Student: The target is ribosomal protein S18 acetylase RimI from Cohaesibacter.

Target sequence: MCRKLPAIRYALAADIPDLQAIEVAAGSLFHKTPYSELALAPPLSAQTYETHFANKHPVFVAEIETNNEANQDQTRMVKAGFAVAAPLGEGLHLYELSVHKRDQGRGVGRALIKHVLTYAREKGFPCVTLTTYSDISWNGPFYRSAGFSILPTARANSELKTILQKEIDTGANAETRCIMHMDLARQ

Starting minibinder: QLEEYREVLKKNDRFHELFEEAQLAIIAGESPEDLEIWKEFSDEQKEKLLEMLEFNKEYYPGFELPKN

Co-folded model of the target and the binder:
Amino acid sequence: MCRKLPAIRYALAADIPDLQAIEVAAGSLFHKTPYSELALAPPLSAQTYETHFANKHPVFVAEIETNNEANQDQTRMVKAGFAVAAPLGEGLHLYELSVHKRDQGRGVGRALIKHVLTYAREKGFPCVTLTTYSDISWNGPFYRSAGFSILPTARANSELKTILQKEIDTGANAETRCIMHMDLARQ
Amino acid sequence: QLEEYREVLKKNDRFHELFEEAQLAIIAGESPEDLEIWKEFSDEQKEKLLEMLEFNKEYYPGFELPKN
Repeated sequence: MCRKLPAIRYALAADIPDLQAIEVAAGSLFHKTPYSELALAPPLSAQTYETHFANKHPVFVAEIETNNEANQDQTRMVKAGFAVAAPLGEGLHLYELSVHKRDQGRGVGRALIKHVLTYAREKGFPCVTLTTYSDISWNGPFYRSAGFSILPTARANSELKTILQKEIDTGANAETRCIMHMDLARQ
Repeated sequence: QLEEYREVLKKNDRFHELFEEAQLAIIAGESPEDLEIWKEFSDEQKEKLLEMLEFNKEYYPGFELPKN
């Protein structure tokens, strides 16, 4: 079946409330997992987004078409997901990738990660990194299917070790929170 | 105190839904008190939810708690 791909653009400050709403909705997926506290976390603050914008960090929003039931001839675009990335050490770190729970299964997450990888290659980053839970299907297994692999902590640089340790110190599960990476050294 | 509230939310799907909807309302500039789901909860549960939201209020500039 041929579907229109999600349209991806840079986020703007006016998008911030919608990004926060997506994050809250995506976080609710953790409610019935061992990590149910993630469903109770507040979203990234508006100040956090504004700091990313001021430093020209890539924040991407994905939009998809939906049909308005009140007007069957009209197609609307909705914000279905977003990604937040920033330089970390010599690589690009993906700090957030969220897809609205309503819009799961429509290729939004893959489109966002592909866009981040394209951006990283075009900017000359040697790798993309992230932290995630290895045992949650839309976390580690999702990123593995997108071409990421686990980077053992012993081989991680100091910046990545610091991020992981901070996450563990604030409640992340030390046994399942892992670093993943994709080398972009081709080209 | 916050740990106790989180344990209640983990055990109660409907209260968790209220918390999610309340955050979405605040993000949209609306009041949690106007939610249909809000009316399903006791005054004690509403108070606990408002305390959790107050703890996080700096993430939602413009947030105002209902008068109680």

All structures and effects here are computed predictions, unconfirmed by experiment.

What does changing the binder's glutamate 64 to proline do?

Tutor: It is predicted to boost binding greatly. In this binder loop, Glu64 has no lasting partner, whereas Pro64 rests against target Leu44. The binder repositions, and its Asn56 gains a hydrogen bond to the target's Leu40 backbone. Proline may help by stiffening the loop and offering a nonpolar surface. This variant becomes the parent, on which further substitutions are made and judged.

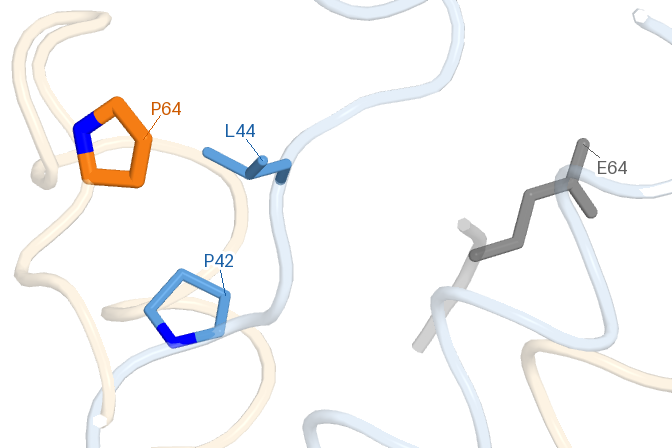
Glutamate 64 to proline, with the old side chain gray, the new orange, and target Pro42 and Leu44 blue. In every panel, a dashed line is a polar contact in that particular model; only those that persist from model to model count as bonds in the text.

Student: What about leucine 2 to lysine with lysine 67 to tyrosine?

Tutor: That comes out far behind in the prediction, with no reliable placement of the binder. The parent's Lys67, in the terminal loop, forms a salt bridge with target Glu23 and hydrogen bonds to the target backbone at Ala41 and Pro42. Losing its charged amine is a plausible cause, though position 2 may contribute.

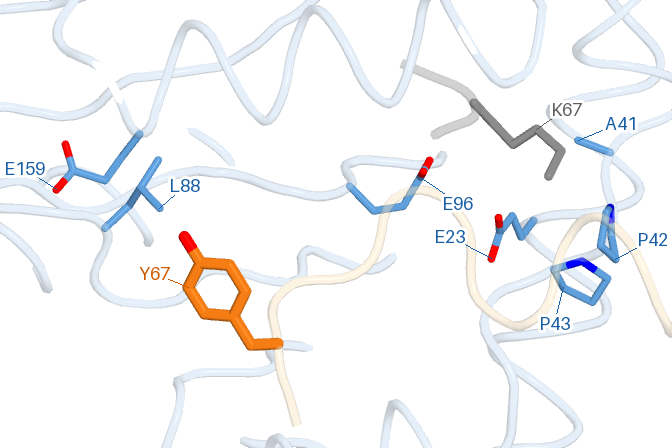
Lysine 67 to tyrosine, overlaid on the parent's pose near target Glu23, Ala41, Pro42 and Glu96.

Student: And tyrosine 60 to phenylalanine?

Tutor: Predicted affinity is much lower. The binder's loop residue Tyr60 lies against target Ala41, Pro42 and Thr170, while the variant cannot be placed with confidence. Only a hydroxyl is removed, and the contacts do not explain so large an effect.

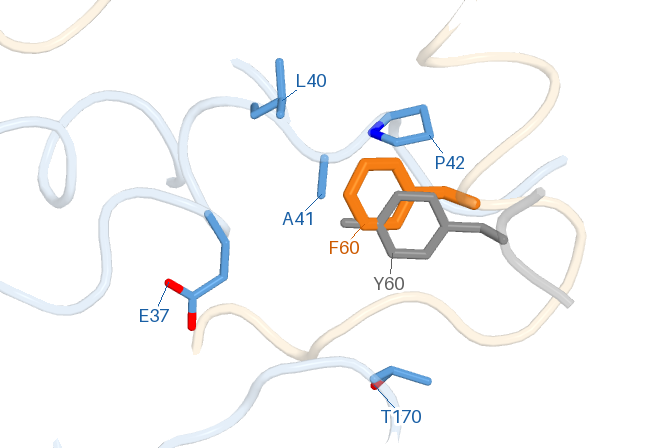
Tyrosine 60 to phenylalanine beside target Ala41, Pro42 and Thr170.

Student: How does tyrosine 5 to valine with arginine 6 to histidine fare?

Tutor: The pair is predicted to diminish binding. In the binder's first helix, Val5 loses tyrosine's contact with target Leu40. His6 touches that leucine but gives up arginine's salt bridge to target Glu37 and hydrogen bond to the target's Pro34 backbone. The binder also shifts, and either substitution could be responsible.

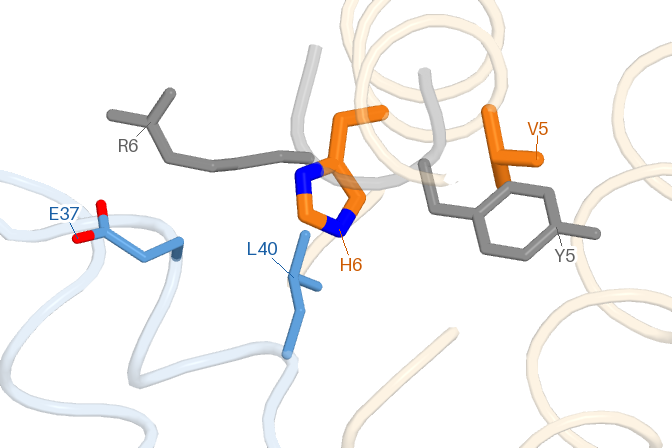
Tyrosine 5 to valine and arginine 6 to histidine, with target Glu37 and Leu40.

Student: What happens with histidine 16 to serine and asparagine 68 to valine?

Tutor: This variant is less likely to bind, by the model. In the binder's second helix, the smaller Ser16 keeps target His31 but loses Ser28. At the binder's tip, Val68 makes new backbone hydrogen bonds and nonpolar contacts, yet cannot reproduce asparagine's hydrogen bond to target Tyr143. The losses may outweigh the gains.

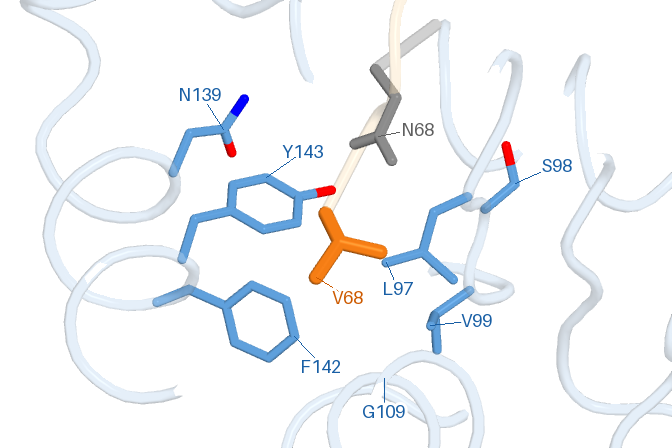
Asparagine 68 to valine among target Leu97, Val99, Phe142 and Tyr143.

Student: And arginine 6 to tyrosine with lysine 67 to valine?

Tutor: Together they are predicted to be damaging. Binder Tyr6 trades the salt bridge with target Glu37 for contact with target Leu40, and binder Val67 keeps none of lysine's partners as the pose changes. Removing two positive charges from acidic neighbors probably hurts.

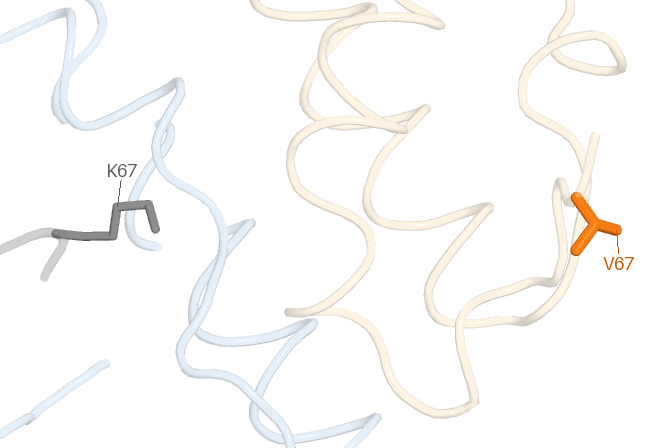
Lysine 67 to valine, with the parent overlaid on the variant's pose.

Student: What does isoleucine 27 to valine do?

Tutor: It comes out behind in the prediction. On the binder's second helix, Ile27 touches target Pro17 and Gln20, while Val27 reaches only Gln20. Valine is one carbon smaller, which suggests that isoleucine's extra reach matters against this target helix.

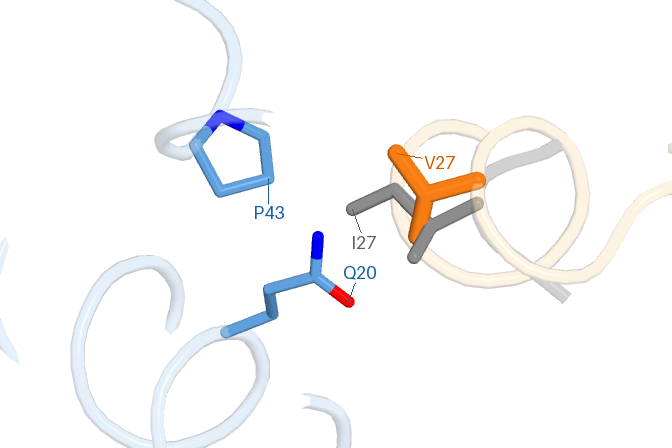
Isoleucine 27 to valine, with target Gln20 and Pro43.

Student: And leucine 2 to arginine?

Tutor: Predicted affinity is lower. Leu2, in the binder's first helix, only grazes target Leu40, Thr170 and Gly171, and Arg2 finds no stable partner. A nonpolar residue may suit this edge better, but such faint contacts explain little.

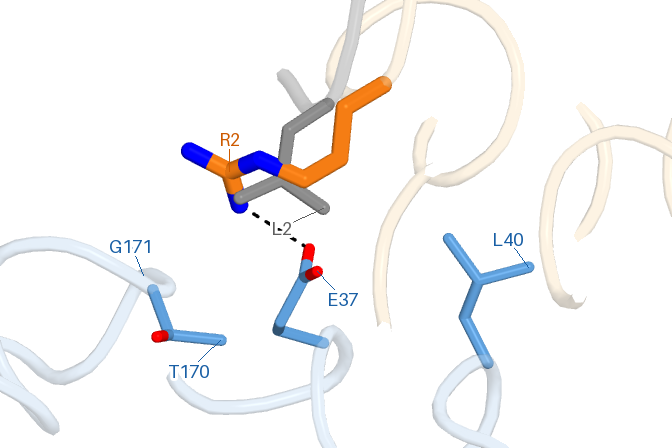
Leucine 2 to arginine near target Glu37, Leu40, Thr170 and Gly171.

Student: How about lysine 10 to arginine with leucine 65 to arginine?

Tutor: These substitutions are predicted to diminish binding. Position 10, in the binder's first helix, goes from glancing contacts to a hydrogen bond between its backbone and target Lys32. In the binder's loop, Leu65 nestles among target Glu37, Leu38, Glu167 and Thr170, but Arg65 retains only Thr170, adding a hydrogen bond there. Despite the nearby acids, nonpolar packing may matter more.

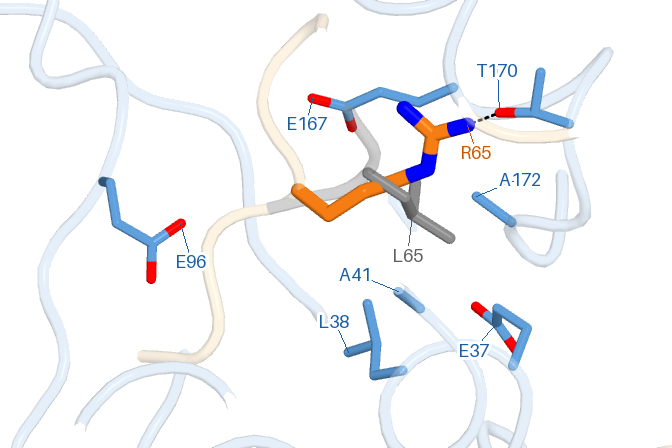
Leucine 65 to arginine among target Glu37, Leu38, Glu167 and Thr170.

Student: What comes of asparagine 56 to tyrosine with tyrosine 60 to alanine?

Tutor: That trial is predicted to be severely damaging. Tyr56, in the binder's fourth helix, still touches target Leu40 and Pro42 but lacks asparagine's hydrogen bond to the Leu40 backbone. Binder Ala60 keeps target Pro42 while losing Ala41 and Thr170. Both substitutions plausibly loosen the hold on the same stretch of target.

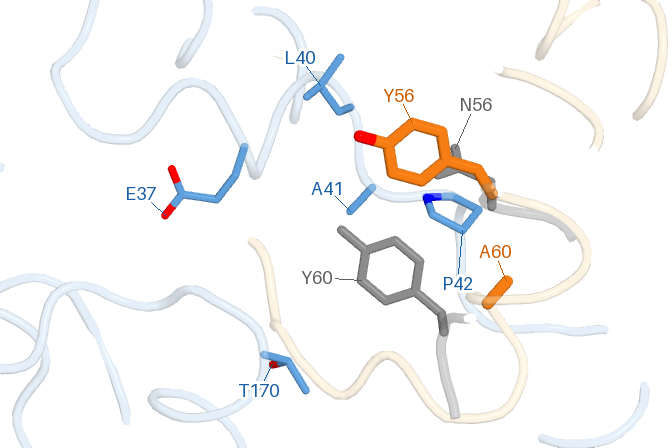
Asparagine 56 to tyrosine and tyrosine 60 to alanine, with target Leu40, Ala41, Pro42 and Thr170.

Student: And histidine 16 to phenylalanine with glutamine 23 to serine?

Tutor: The prediction puts this pair behind the parent. Binder Phe16 keeps target Ser28 and His31 and adds Ala39 and Leu40. Along the same binder helix, Ser23 scarcely reaches target Val24, which glutamine rests against. That shortening may cancel any benefit from the ring, although the trial cannot separate them.

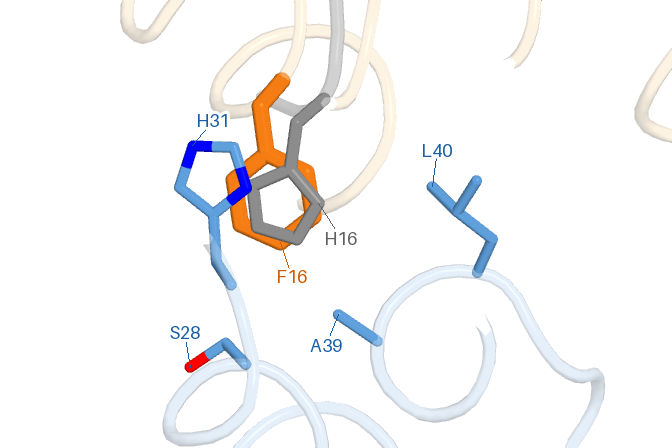
Histidine 16 to phenylalanine beside target Ser28, His31, Ala39 and Leu40.

Student: What about tyrosine 60 to arginine with lysine 67 to glycine?

Tutor: By the model, this design is less likely to bind. The binder shifts, and neither new residue holds a steady contact. The likely costs are the ring's packing around target Pro42 and the lysine's polar network, including its salt bridge to target Glu23.

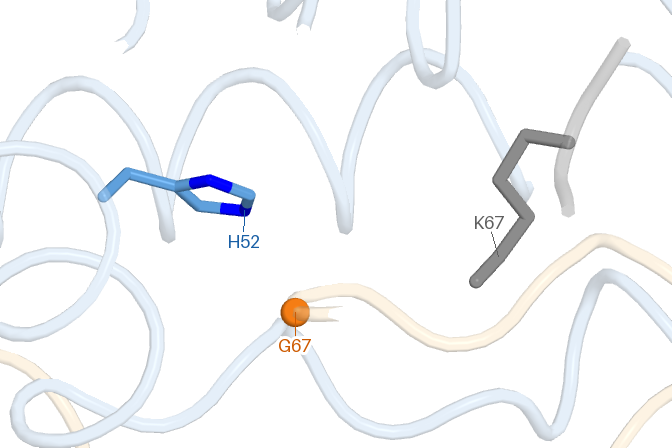
Lysine 67 to glycine, with target His52.

Student: And aspartate 13 to serine with asparagine 68 to tryptophan?

Tutor: Predicted affinity is far lower, and no dependable pose emerges. In the parent, Asp13 on the second helix forms a salt bridge with target Lys32 and a hydrogen bond with target His31, while binder Asn68 bonds to target Tyr143. Serine removes the charge, and tryptophan may be too bulky at the tip.

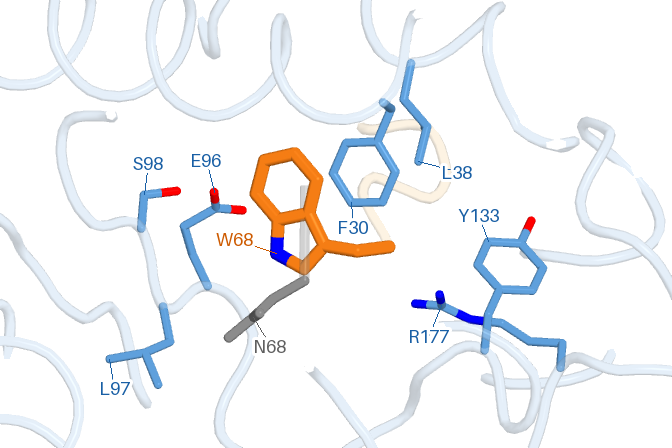
Asparagine 68 to tryptophan among target Glu96, Leu97, Tyr133 and Arg177.

Student: How does glutamate 20 to tryptophan with glutamine 23 to leucine do?

Tutor: It is predicted to diminish binding sharply, leaving the binder's placement uncertain. On the parent's second helix, Glu20 pairs with target Lys101 and Gln23 touches target Val24. Losing the salt bridge or adding hydrophobic bulk could be responsible. The parent still carries only Pro64 as a change from the start.

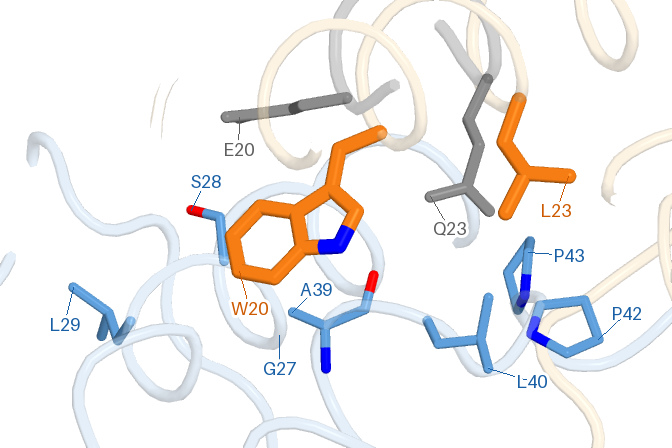
Glutamate 20 to tryptophan and glutamine 23 to leucine, overlaid on the parent's pose with target Ser28, Leu40 and Pro42.

Student: What about arginine 6 to valine with histidine 16 to phenylalanine?

Tutor: This pair comes out ahead in the prediction, and both substitutions join the parent. Binder Val6 stays against target Ser36 and Glu37 without arginine's salt bridge or hydrogen bond, so those appear dispensable. Binder Phe16 keeps target Ser28 and His31 and adds Ala39, while binder Leu2 settles onto target Glu37 and Leu40. Better nonpolar packing may explain the gain, but neither substitution is tried alone.

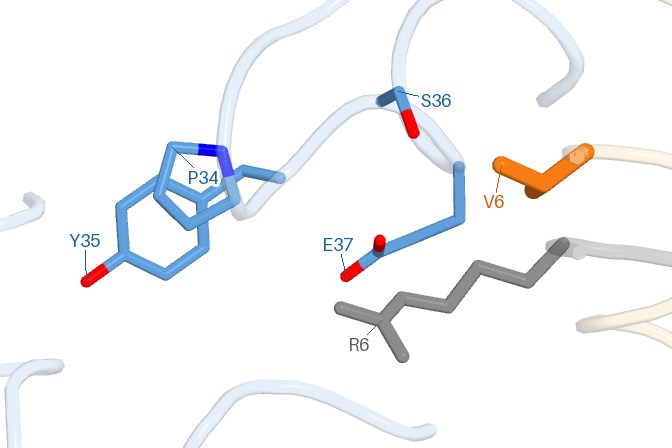
Arginine 6 to valine beside target Pro34, Tyr35, Ser36 and Glu37.

Student: And isoleucine 27 to tyrosine with proline 66 to arginine?

Tutor: The variant is much less likely to bind, by the model. Binder Tyr27 leaves target Pro17 and Gln20 for Pro42, Pro43 and Ser45. In the binder's loop, position 66 swaps target Glu167 for Tyr95, and Pro64 loses target Leu44. Tyrosine may be too large for isoleucine's site, and removing a proline may slacken the loop.

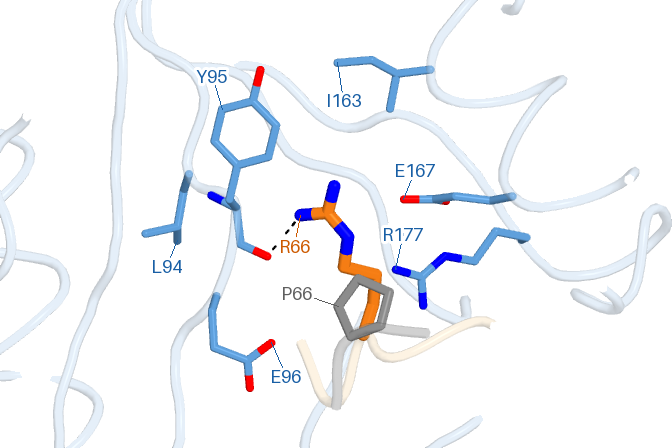
Proline 66 to arginine near target Tyr95, Glu96 and Glu167.

Student: What happens with tyrosine 60 to phenylalanine and phenylalanine 63 to serine?

Tutor: The combination is predicted to be advantageous, and both are kept. Binder Phe60 retains target Ala41, Pro42 and Thr170 and adds Leu40. In the same loop, Ser63 gives up only a faint contact with target Thr170, whose backbone gains a hydrogen bond from binder Tyr59. Phe60 alone is predicted to be very damaging in the earlier parent, so its effect seems to depend on Ser63, on Val6 and Phe16, or on some combination.

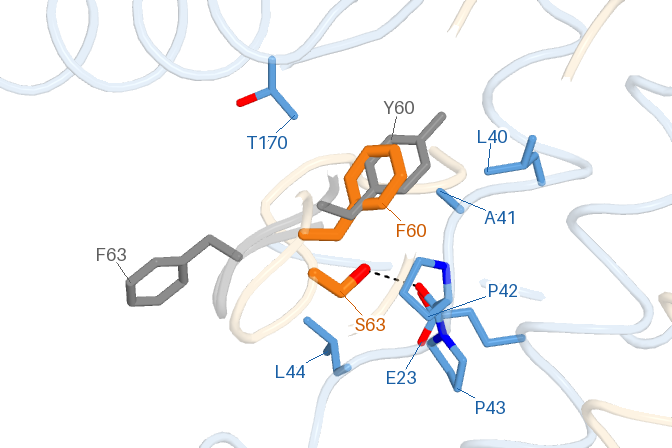
Tyrosine 60 to phenylalanine and phenylalanine 63 to serine, with target Leu40, Ala41, Pro42 and Thr170.

Student: Which design ranks highest overall?

Tutor: The one carrying Val6, Phe16, Phe60, Ser63 and Pro64. It comes out far ahead of the start in the prediction, with a confidently modelled interface.

Its sequence: QLEEYVEVLKKNDRFFELFEEAQLAIIAGESPEDLEIWKEFSDEQKEKLLEMLEFNKEYFPGSPLPKN

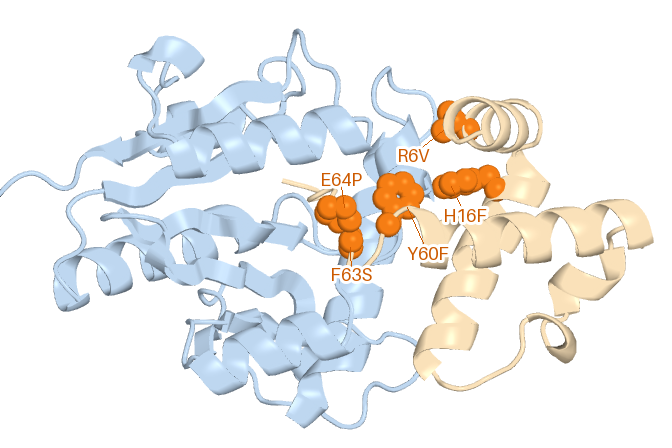
The whole final complex, with the target pale blue, the binder pale orange and the substituted side chains as orange spheres.

Student: So what does this target want from a binder?

Tutor: The predictions favor nonpolar packing around target Leu40 and its neighbors, supplied by binder Leu2, Val6, Leu9, Phe16, Phe19 and an aromatic ring at 60. Binder Gln23, Leu24 and Ile27 cover the target helix from Pro17 to Val24, with isoleucine preferred to valine at 27. Proline at binder position 64 is the clearest single gain.

They also favor keeping the binder's polar anchors: acidic Asp13 and Glu20 opposite target Lys32 and Lys101, basic Lys67 opposite target Glu23, and Asn56 and Asn68 for hydrogen bonds to the target backbone. The evidence for these comes from paired substitutions, so their individual weights are uncertain.

The predictions discourage positive charge at binder position 2 and, more tentatively, arginine at 65 or 66, serine at 16 or 23, and large aromatics at 20, 27, 56 or 68. As position 60 shows, a substitution's predicted value can depend on the rest of the binder.